Q: The target is a YgiT-type zinc finger protein from a Micrarchaeota archaeon: MKMICTKCKQEAKKVVLDSYEHERGIKLKDVEAYECPKCHEFIFTEKQMEEIEKRTEAIKVHNFSFERKITVSGRSLVINIPEDITRHMKLVKGMRARLTPIDDKELLIEIK

The starting nanobody, numbered sequentially along its chain, is: QVQLVESGGGSVQAGGSLRLSCAASGYTDSIAYTAWFRQAPGKGDERVAVIDIPSDSTNYADSVKGRFTISQDNAKNTVYLQMNSLKPEDTALYYCASYTYITPDRIKKNWGQGTQVTVSS

Backbone model:
């Protein structure tokens, strides 16, 4: 599929951007794009933009992550949910969750 | 590495003129093109002008065409933005970016920190 610059009416060339910020502060490496050789506009296909958005969201989720110790309350192991997560997900006392071990290092917690 | 430093910003009344400078230092021999961007409060970035360094070819956003002129002085590794007939809506942080082809198909961008332009009515 050929990519055409709408302003210059010229075929854009496939390039790789060494870094690209789709959202401010979130830098992606090795981003595929097309570049107009005349005006140097960058053009993204639908598939390329979907990948950029997916990678951007993954970094946002990674930057919104927390480490907590597993501790003991009585005879039970417990882990505290960070306040930032409780505010973000609007968690309140009395909500139910389904806990599913994915493997020996990952636990899925689904709020119902 | 390429470092970019903008200068020439300030306050002017509508109808006035300013000339911005984008001075490049470091590995400047590899710069392929340089663009001026502006960011107004609450708005995204707008590329207002671009100059292809080897060919001296230029392109402008419709919003500034006929009023702004991008140019270069290769001896000084400096790109200029002459802004005439300034309007209050031209008020923004102006910054330049240089683009280098690391390989024929790989592009690296370097940013300046910007210079403020304020146009009062």
């Amino acid at each position: 599929m050929k990519m055409i610059c709408t302003k210059c009416k010229q075929e854009a060339k496939k390039v790789v951007l060494d870094s690209y910020e789709h959202e401010r502060g979130i830098k992606l490496k090795d981003v595929e794009a097309y570049e107009c050789p005349k005006c140097h506009e960058f053009i993204f296909t639908e598939k390329q933009m979907e990948e950029i958005e997916k990678r951007t969201e993954a970094i946002k989720v990674h930057n919104f992550s927390f480490e907590r110790k597993i501790t003991v309350s009585g005879r039970s192991l417990v882990i505290n949910i960070p306040e930032d997560i409780t505010r973000h997900m609007k968690l309140v006392k009395g909500m139910r969750a389904r806990l599913t071990p994915i493997d020996d290092k990952e636990l899925l917690i689904e709020i119902k | 590495q390429v470092q970019l430093v903008e200068s020439g910003g300030g306050s002017v009344q509508a109808g006035g003129s300013l000339r911005l400078s984008c001075a490049a230092s470091g590995y400047t021999d590899s710069i392929a093109y340089t663009a001026w961007f502006r960011q107004a409060p609450g708005k995204g970035d707008e590329r207002v002008a671009v100059i292809d360094i080897p060919s001296d070819s230029t392109n402008y956003a419709d919003s500034v065409k006929g009023r702004f002129t991008i140019s270069q002085d290769n001896a000084k590794n400096t790109v200029y933005l002459q802004m005439n007939s300034l309007k209050p809506e031209d008020t923004a942080l102006y910054y330049c970016a240089s683009y280098t082809y690391i390989t024929p198909d790989r592009i690296k961008k370097n940013w300046g920190q910007g210079t403020q332009v304020t146009v009062s009515s």

A: All structures and outcomes here are computed predictions, untested by experiment.

Q: What does N59F/Y99F do to the starting binder?

A: It is expected to help, and becomes the parent for further swaps. In CDR2, F59 gives up asparagine's hydrogen bond to the target's K38 backbone and rests against K38 and C39. In CDR3, F99 meets target F42 as tyrosine did. Binder Y60 loses its backbone hydrogen bond to target K7, while binder K65 no longer sits near that like charge. Neither swap can be credited alone.

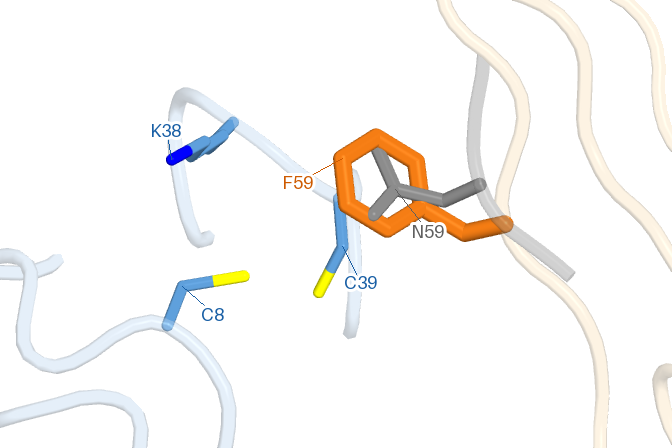
N59F near target C8, K38 and C39, with the old side chain gray, the new one orange and target residues blue. These views use one predicted model apiece and draw its polar contacts as dashes; the discussion ignores those that don't recur across predictions.

Q: What about K108F?

A: It scores below the parent and is dropped. This CDR3 lysine only grazes target D18, whereas the ring lies against it, and binder W111 gains contact with target K27. These added contacts don't explain the decline.

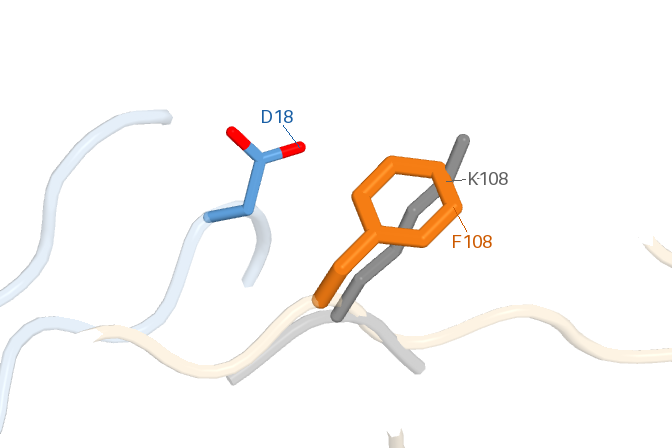
K108F beside target D18.

Q: How does Y101R/K109I fare?

A: Computed binding goes up, and both CDR3 swaps are kept. R101 makes a salt bridge with target E35 where tyrosine made a hydrogen bond. K109 had no steady partner, but I109 nestles against target L17 and Y20 and pairs backbones with D18. Charge pairing and nonpolar contact may both contribute, despite binder I107 losing touch with target E35.

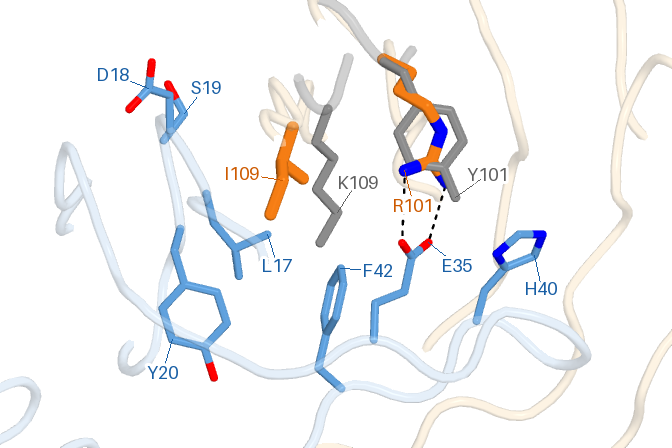
Y101R/K109I with target L17, D18, Y20 and E35.

Q: And Y33R/I109L on that parent?

A: It is expected to hurt badly. In CDR1, R33 forms a salt bridge with target E35 and a hydrogen bond to H40, but binder D52 loses its own bond to that histidine. L109 keeps target L17 while losing Y20 and the backbone pairing with D18. Even a similar nonpolar side chain may fit this strand differently, though either swap could be responsible.

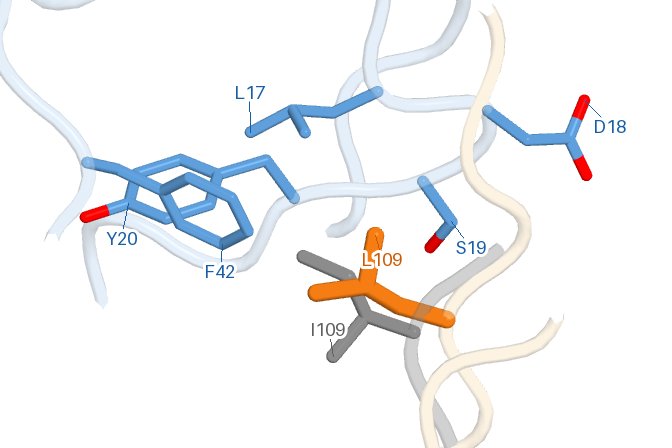
I109L alongside target L17 through Y20 and F42.

Q: What happens with F59N/I109T?

A: The calculation disfavors it. N59 touches target C39 but no longer K38. T109 hydrogen-bonds to target D18 and S19 but loses Y20, and binder K108 gains a salt bridge with target D18. The new polar contacts, which compete with water, apparently don't repay the lost packing.

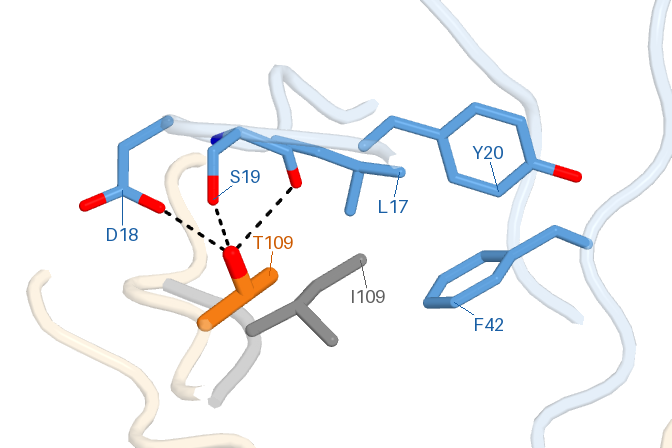
I109T near target L17, D18, S19 and Y20.

Q: How does F99L/I107Y compare?

A: It scores far below the parent, and no reliable bound arrangement emerges. In the parent, F99 and I107 both lean on target F42, and I107 also meets V15 and L17. Shrinking one side chain while enlarging the other may spoil that nonpolar cluster, but there are no dependable new contacts to confirm it.

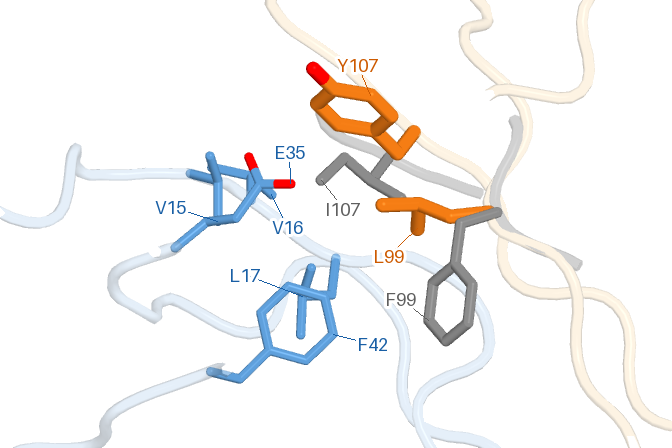
F99L/I107Y laid onto the parent's pose, with target V15, L17 and F42.

Q: What is predicted for Y33F/R101K?

A: Computed binding goes down. Without the hydroxyl, F33 loses its hold on target E35 and sits against H40 and F42. K101 preserves the salt bridge to target E35. The missing hydrogen bond is a plausible cause, although lysine may also be an imperfect substitute for arginine.

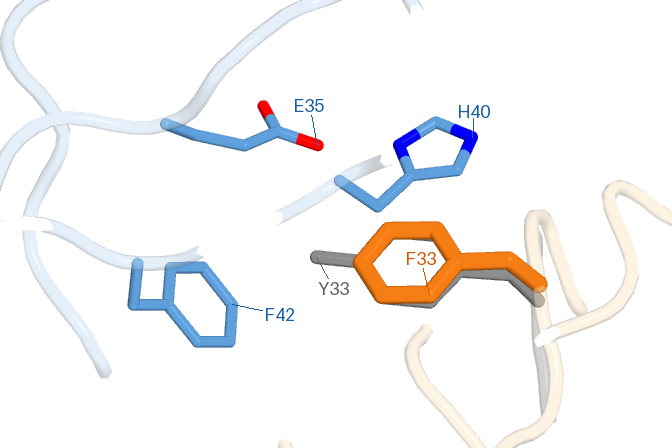
Y33F among target E35, H40 and F42.

Q: And the candidate V50I/I107M?

A: It is predicted to be strongly deleterious. In CDR2, V50 hardly reached target C39, while I50 contacts H40. M107 retains the backbone bonds to target V16 and D18 and contact with L17, but loses V15 and F42. Branched isoleucine seems to fill this patch better than flexible methionine.

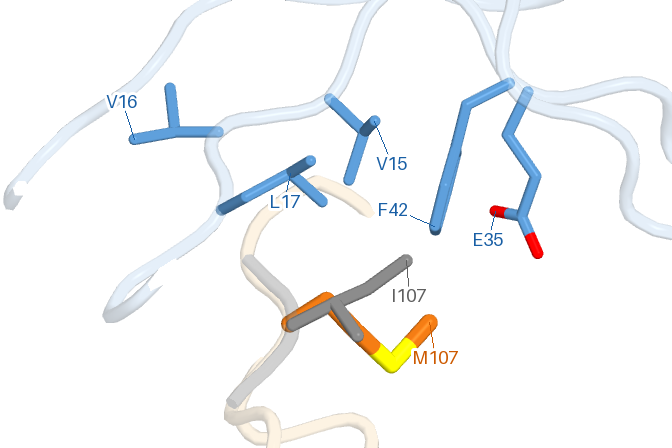
I107M with target V15, V16, L17 and F42.

Q: What does F59L do alone?

A: It is predicted to be about neutral, so the parent keeps F59. Leucine stays against target C39 and lets go of K38, while binder Y33 loses its packing against target E35. An aromatic ring appears dispensable at 59.

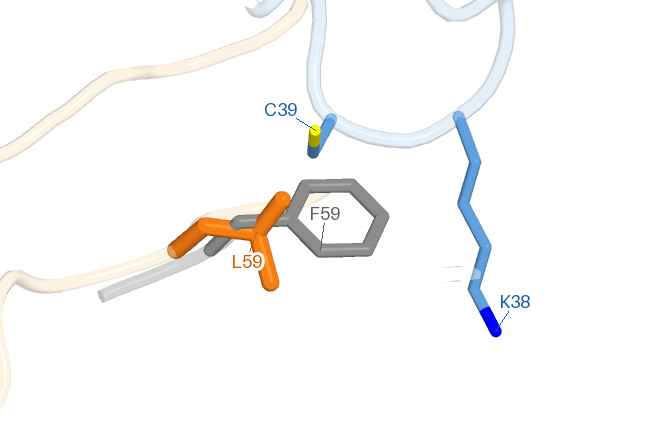
F59L beside target K38 and C39.

Q: How about R101T/D105R?

A: Computed binding falls sharply. Short, uncharged T101 loses the salt bridge to target E35 and finds no steady replacement. In CDR3, R105 keeps the backbone bond to target V16. The lost bridge is a likely cost, but the charge reversal at 105 may matter too.

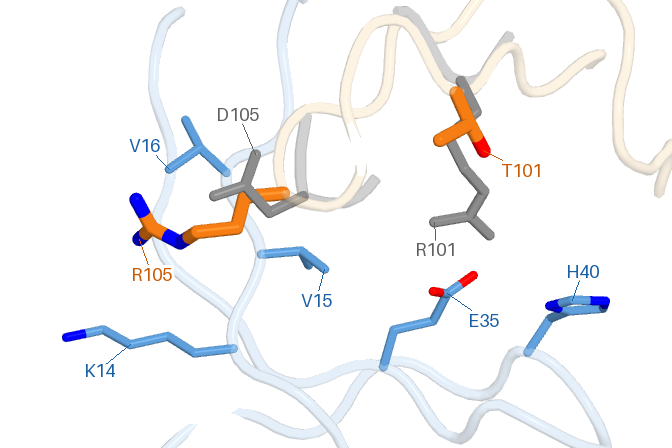
R101T/D105R with target K14, V16, E35 and H40.

Q: What does K108F do on the current parent?

A: Here it is favored, and it is carried forward. Lysine only brushed target D18 and S19, whereas the ring lies against both, and binder I109 gains a backbone hydrogen bond to target S19. The same swap was disfavored before Y101R/K109I, so its value depends on its surroundings. Perhaps neighboring I109 now positions the strand so that the ring is useful.

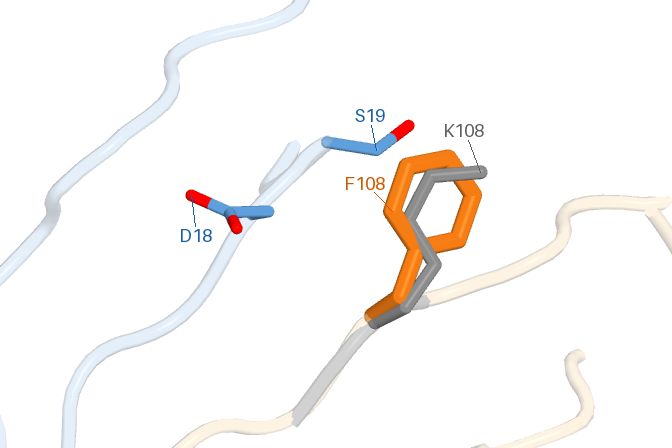
K108F next to target D18 and S19.

Q: Where does R106K/I109W land?

A: Far below the new parent. In CDR3, K106 keeps arginine's salt bridge to target D30 but loses the one to D18 and the contact with V16. W109 spreads across target L17, S19, Y20 and F42, yet its backbone bonds vanish, and binder F108 and W111 lose their hold on target S19. The bulky ring may pry the strands apart.

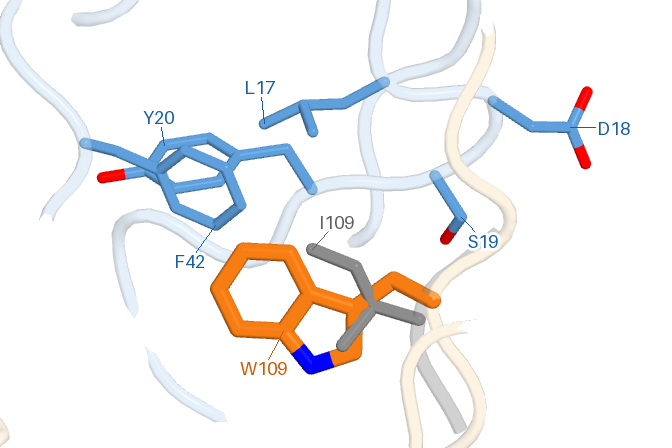
I109W with target L17 through Y20 and F42.

Q: What about R101T/I102W?

A: This pair is expected to hurt. T101 again forfeits the salt bridge to target E35. In CDR3, I102 only skimmed target D18, and tryptophan finds no steady contact, so its bulk seems to offer nothing in return.

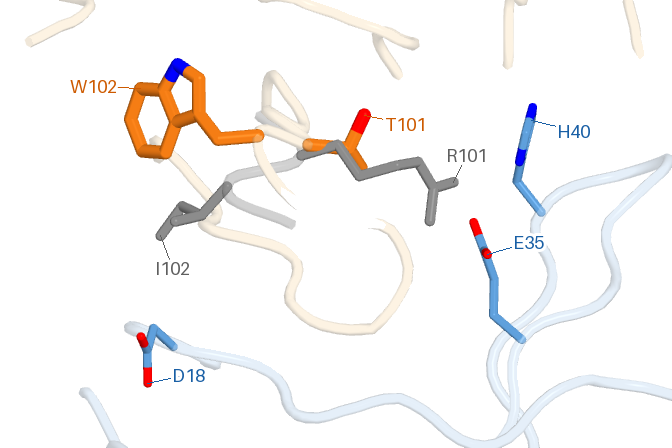
R101T/I102W near target D18, E35 and H40.

Q: And D52Y by itself?

A: It is predicted to be deleterious. In CDR2, aspartate's hydrogen bond to target H40 gives way to ring contact. Binder Y33 also loses packing against target E35, as does binder I107 against target V15. This suggests the histidine is better served by a small polar partner.

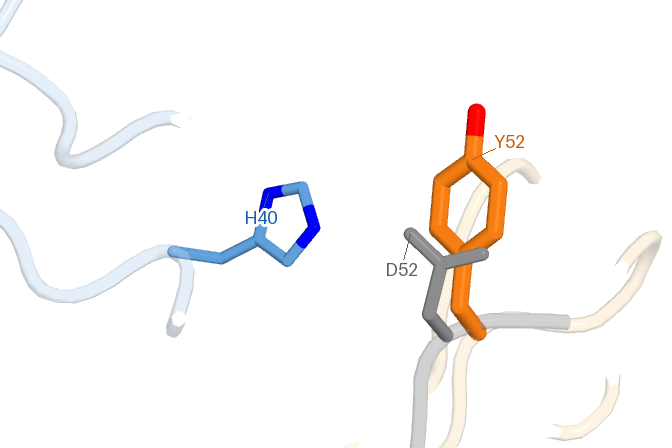
D52Y beside target H40.

Q: How does D52N/I109M do?

A: It scores below the parent. N52 still hydrogen-bonds to target H40 but carries no charge. M109 keeps target Y20 and the D18 pairing, adds L17 and loses the bond to S19. Either loss could outweigh the gains, which include a salt bridge from binder D62 to target K7.

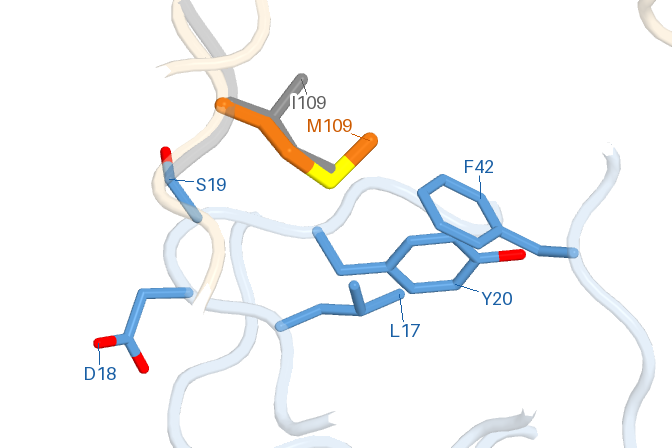
I109M along target L17, D18, S19 and Y20.

Q: What comes of D52Q/F59W?

A: Computed binding drops. Q52 keeps a hydrogen bond to target H40 and also presses against it. W59 touches target C39 but not K38, and the binder's framework R47 loses its bond to the target's C39 backbone. The larger side chains may sit awkwardly around this loop.

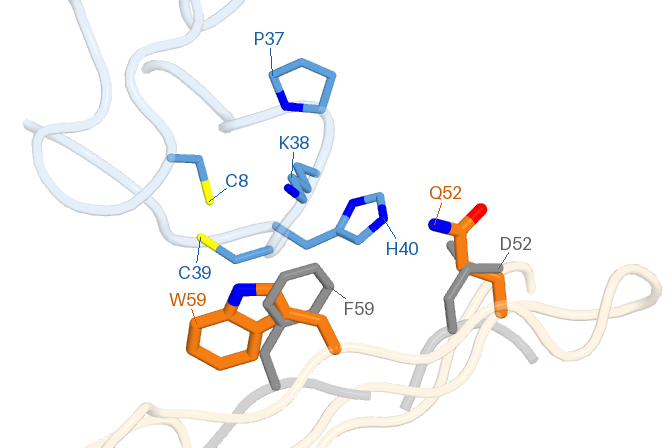
D52Q/F59W with target C8 and P37 through H40.

Q: And D105F/I107M?

A: This candidate is disfavored. Both positions keep their backbone bonds to the target strand, but M107 loses isoleucine's packing against target V15, L17 and F42. That echoes the earlier methionine candidate, though the effect of F105 can't be separated.

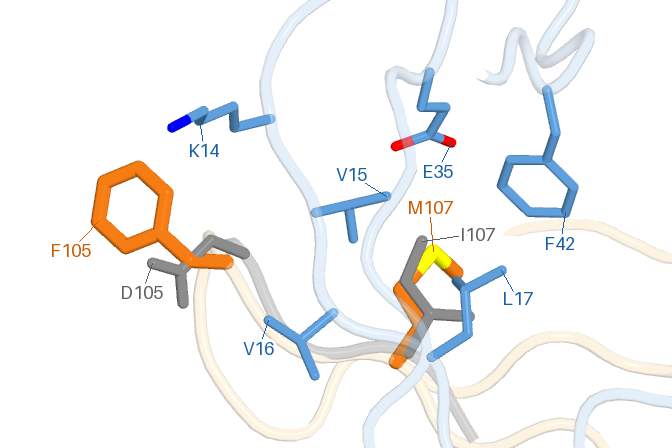
D105F/I107M near target K14 through L17 and F42.

Q: What does F59L/R101L give?

A: It is expected to hurt greatly, and the binder can't be placed with confidence. In the parent, F59 meets target K38 and C39, and R101 pairs with target E35. Because F59L alone was about neutral on the previous parent, suspicion falls on L101, which cannot form a salt bridge.

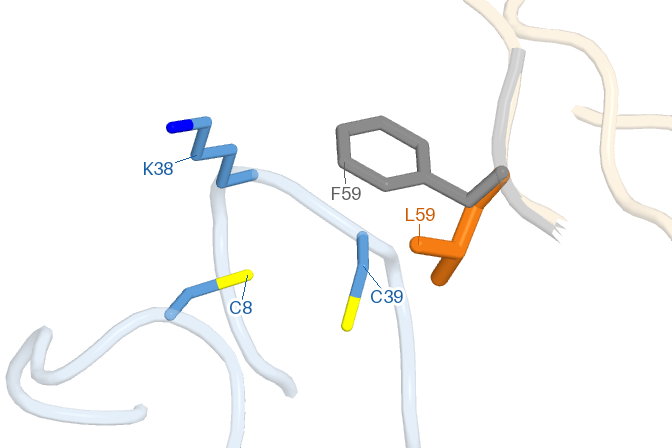
F59L laid onto the parent's pose, with target C8, K38 and C39.

Q: How about I107S/I109N?

A: Computed binding goes down steeply. S107 keeps its backbone bonds but loses target V15, L17 and F42. N109 hydrogen-bonds to target S19 while losing Y20 and the D18 pairing, and binder F108 and W111 lose contact with target S19. Small polar side chains probably leave this nonpolar surface poorly covered.

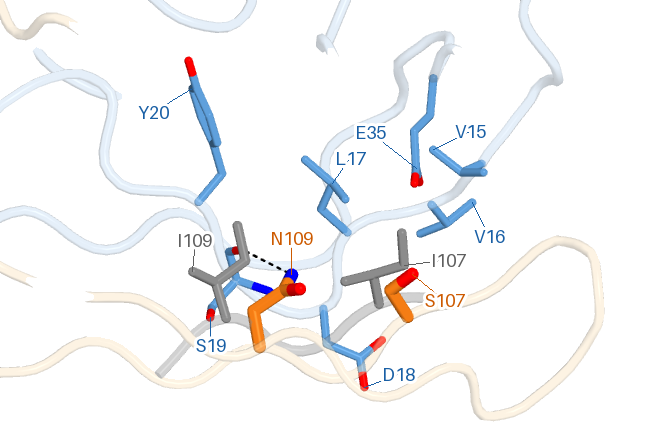
I107S/I109N with target V15 through Y20 and E35.

Q: Which design is best overall?

A: The one carrying N59F/Y99F/Y101R/K108F/K109I, which scores far above the start and has a confidently predicted interface: QVQLVESGGGSVQAGGSLRLSCAASGYTDSIAYTAWFRQAPGKGDERVAVIDIPSDSTFYADSVKGRFTISQDNAKNTVYLQMNSLKPEDTALYYCASFTRITPDRIFINWGQGTQVTVSS

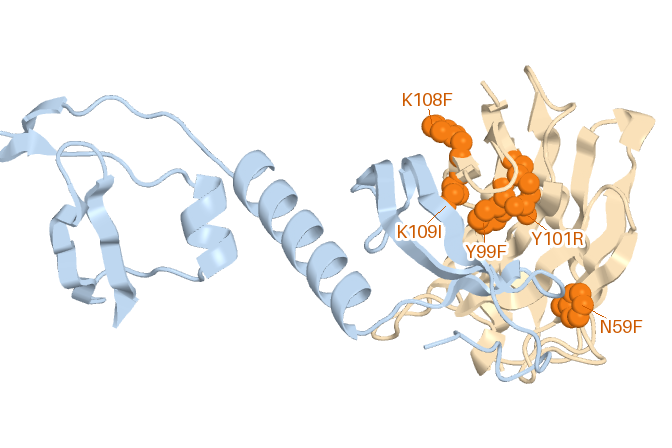
The whole final complex, with the target pale blue, the binder pale orange and side chains that differ from the start as orange spheres.

Q: What does this target want from a binder?

A: The predictions favor a CDR3 that runs along the target's V15 to Y20 strand, with backbone bonds from binder positions 105, 107 and 109. Isoleucine is preferred at 107, against target V15, L17 and F42, and at 109, against target Y20. Phenylalanine between them is favored once R101 and I109 are present.

Around that core, they favor arginine at 101 for target E35 and at 106 for target D18 and D30. Binder Y33 offers its hydroxyl to target E35, small acidic D52 meets target H40, and F99 covers target F42. Binder R47 pairs with target E41, though no swap tests it. Position 59 accepts phenylalanine or leucine against target C39.

The calculations disfavor candidates that remove the positive charge at 101, enlarge 52, or replace the isoleucines at 107 and 109 with polar, bulkier or differently shaped side chains. Most of those lessons come from paired swaps, so the share of each position remains an inference.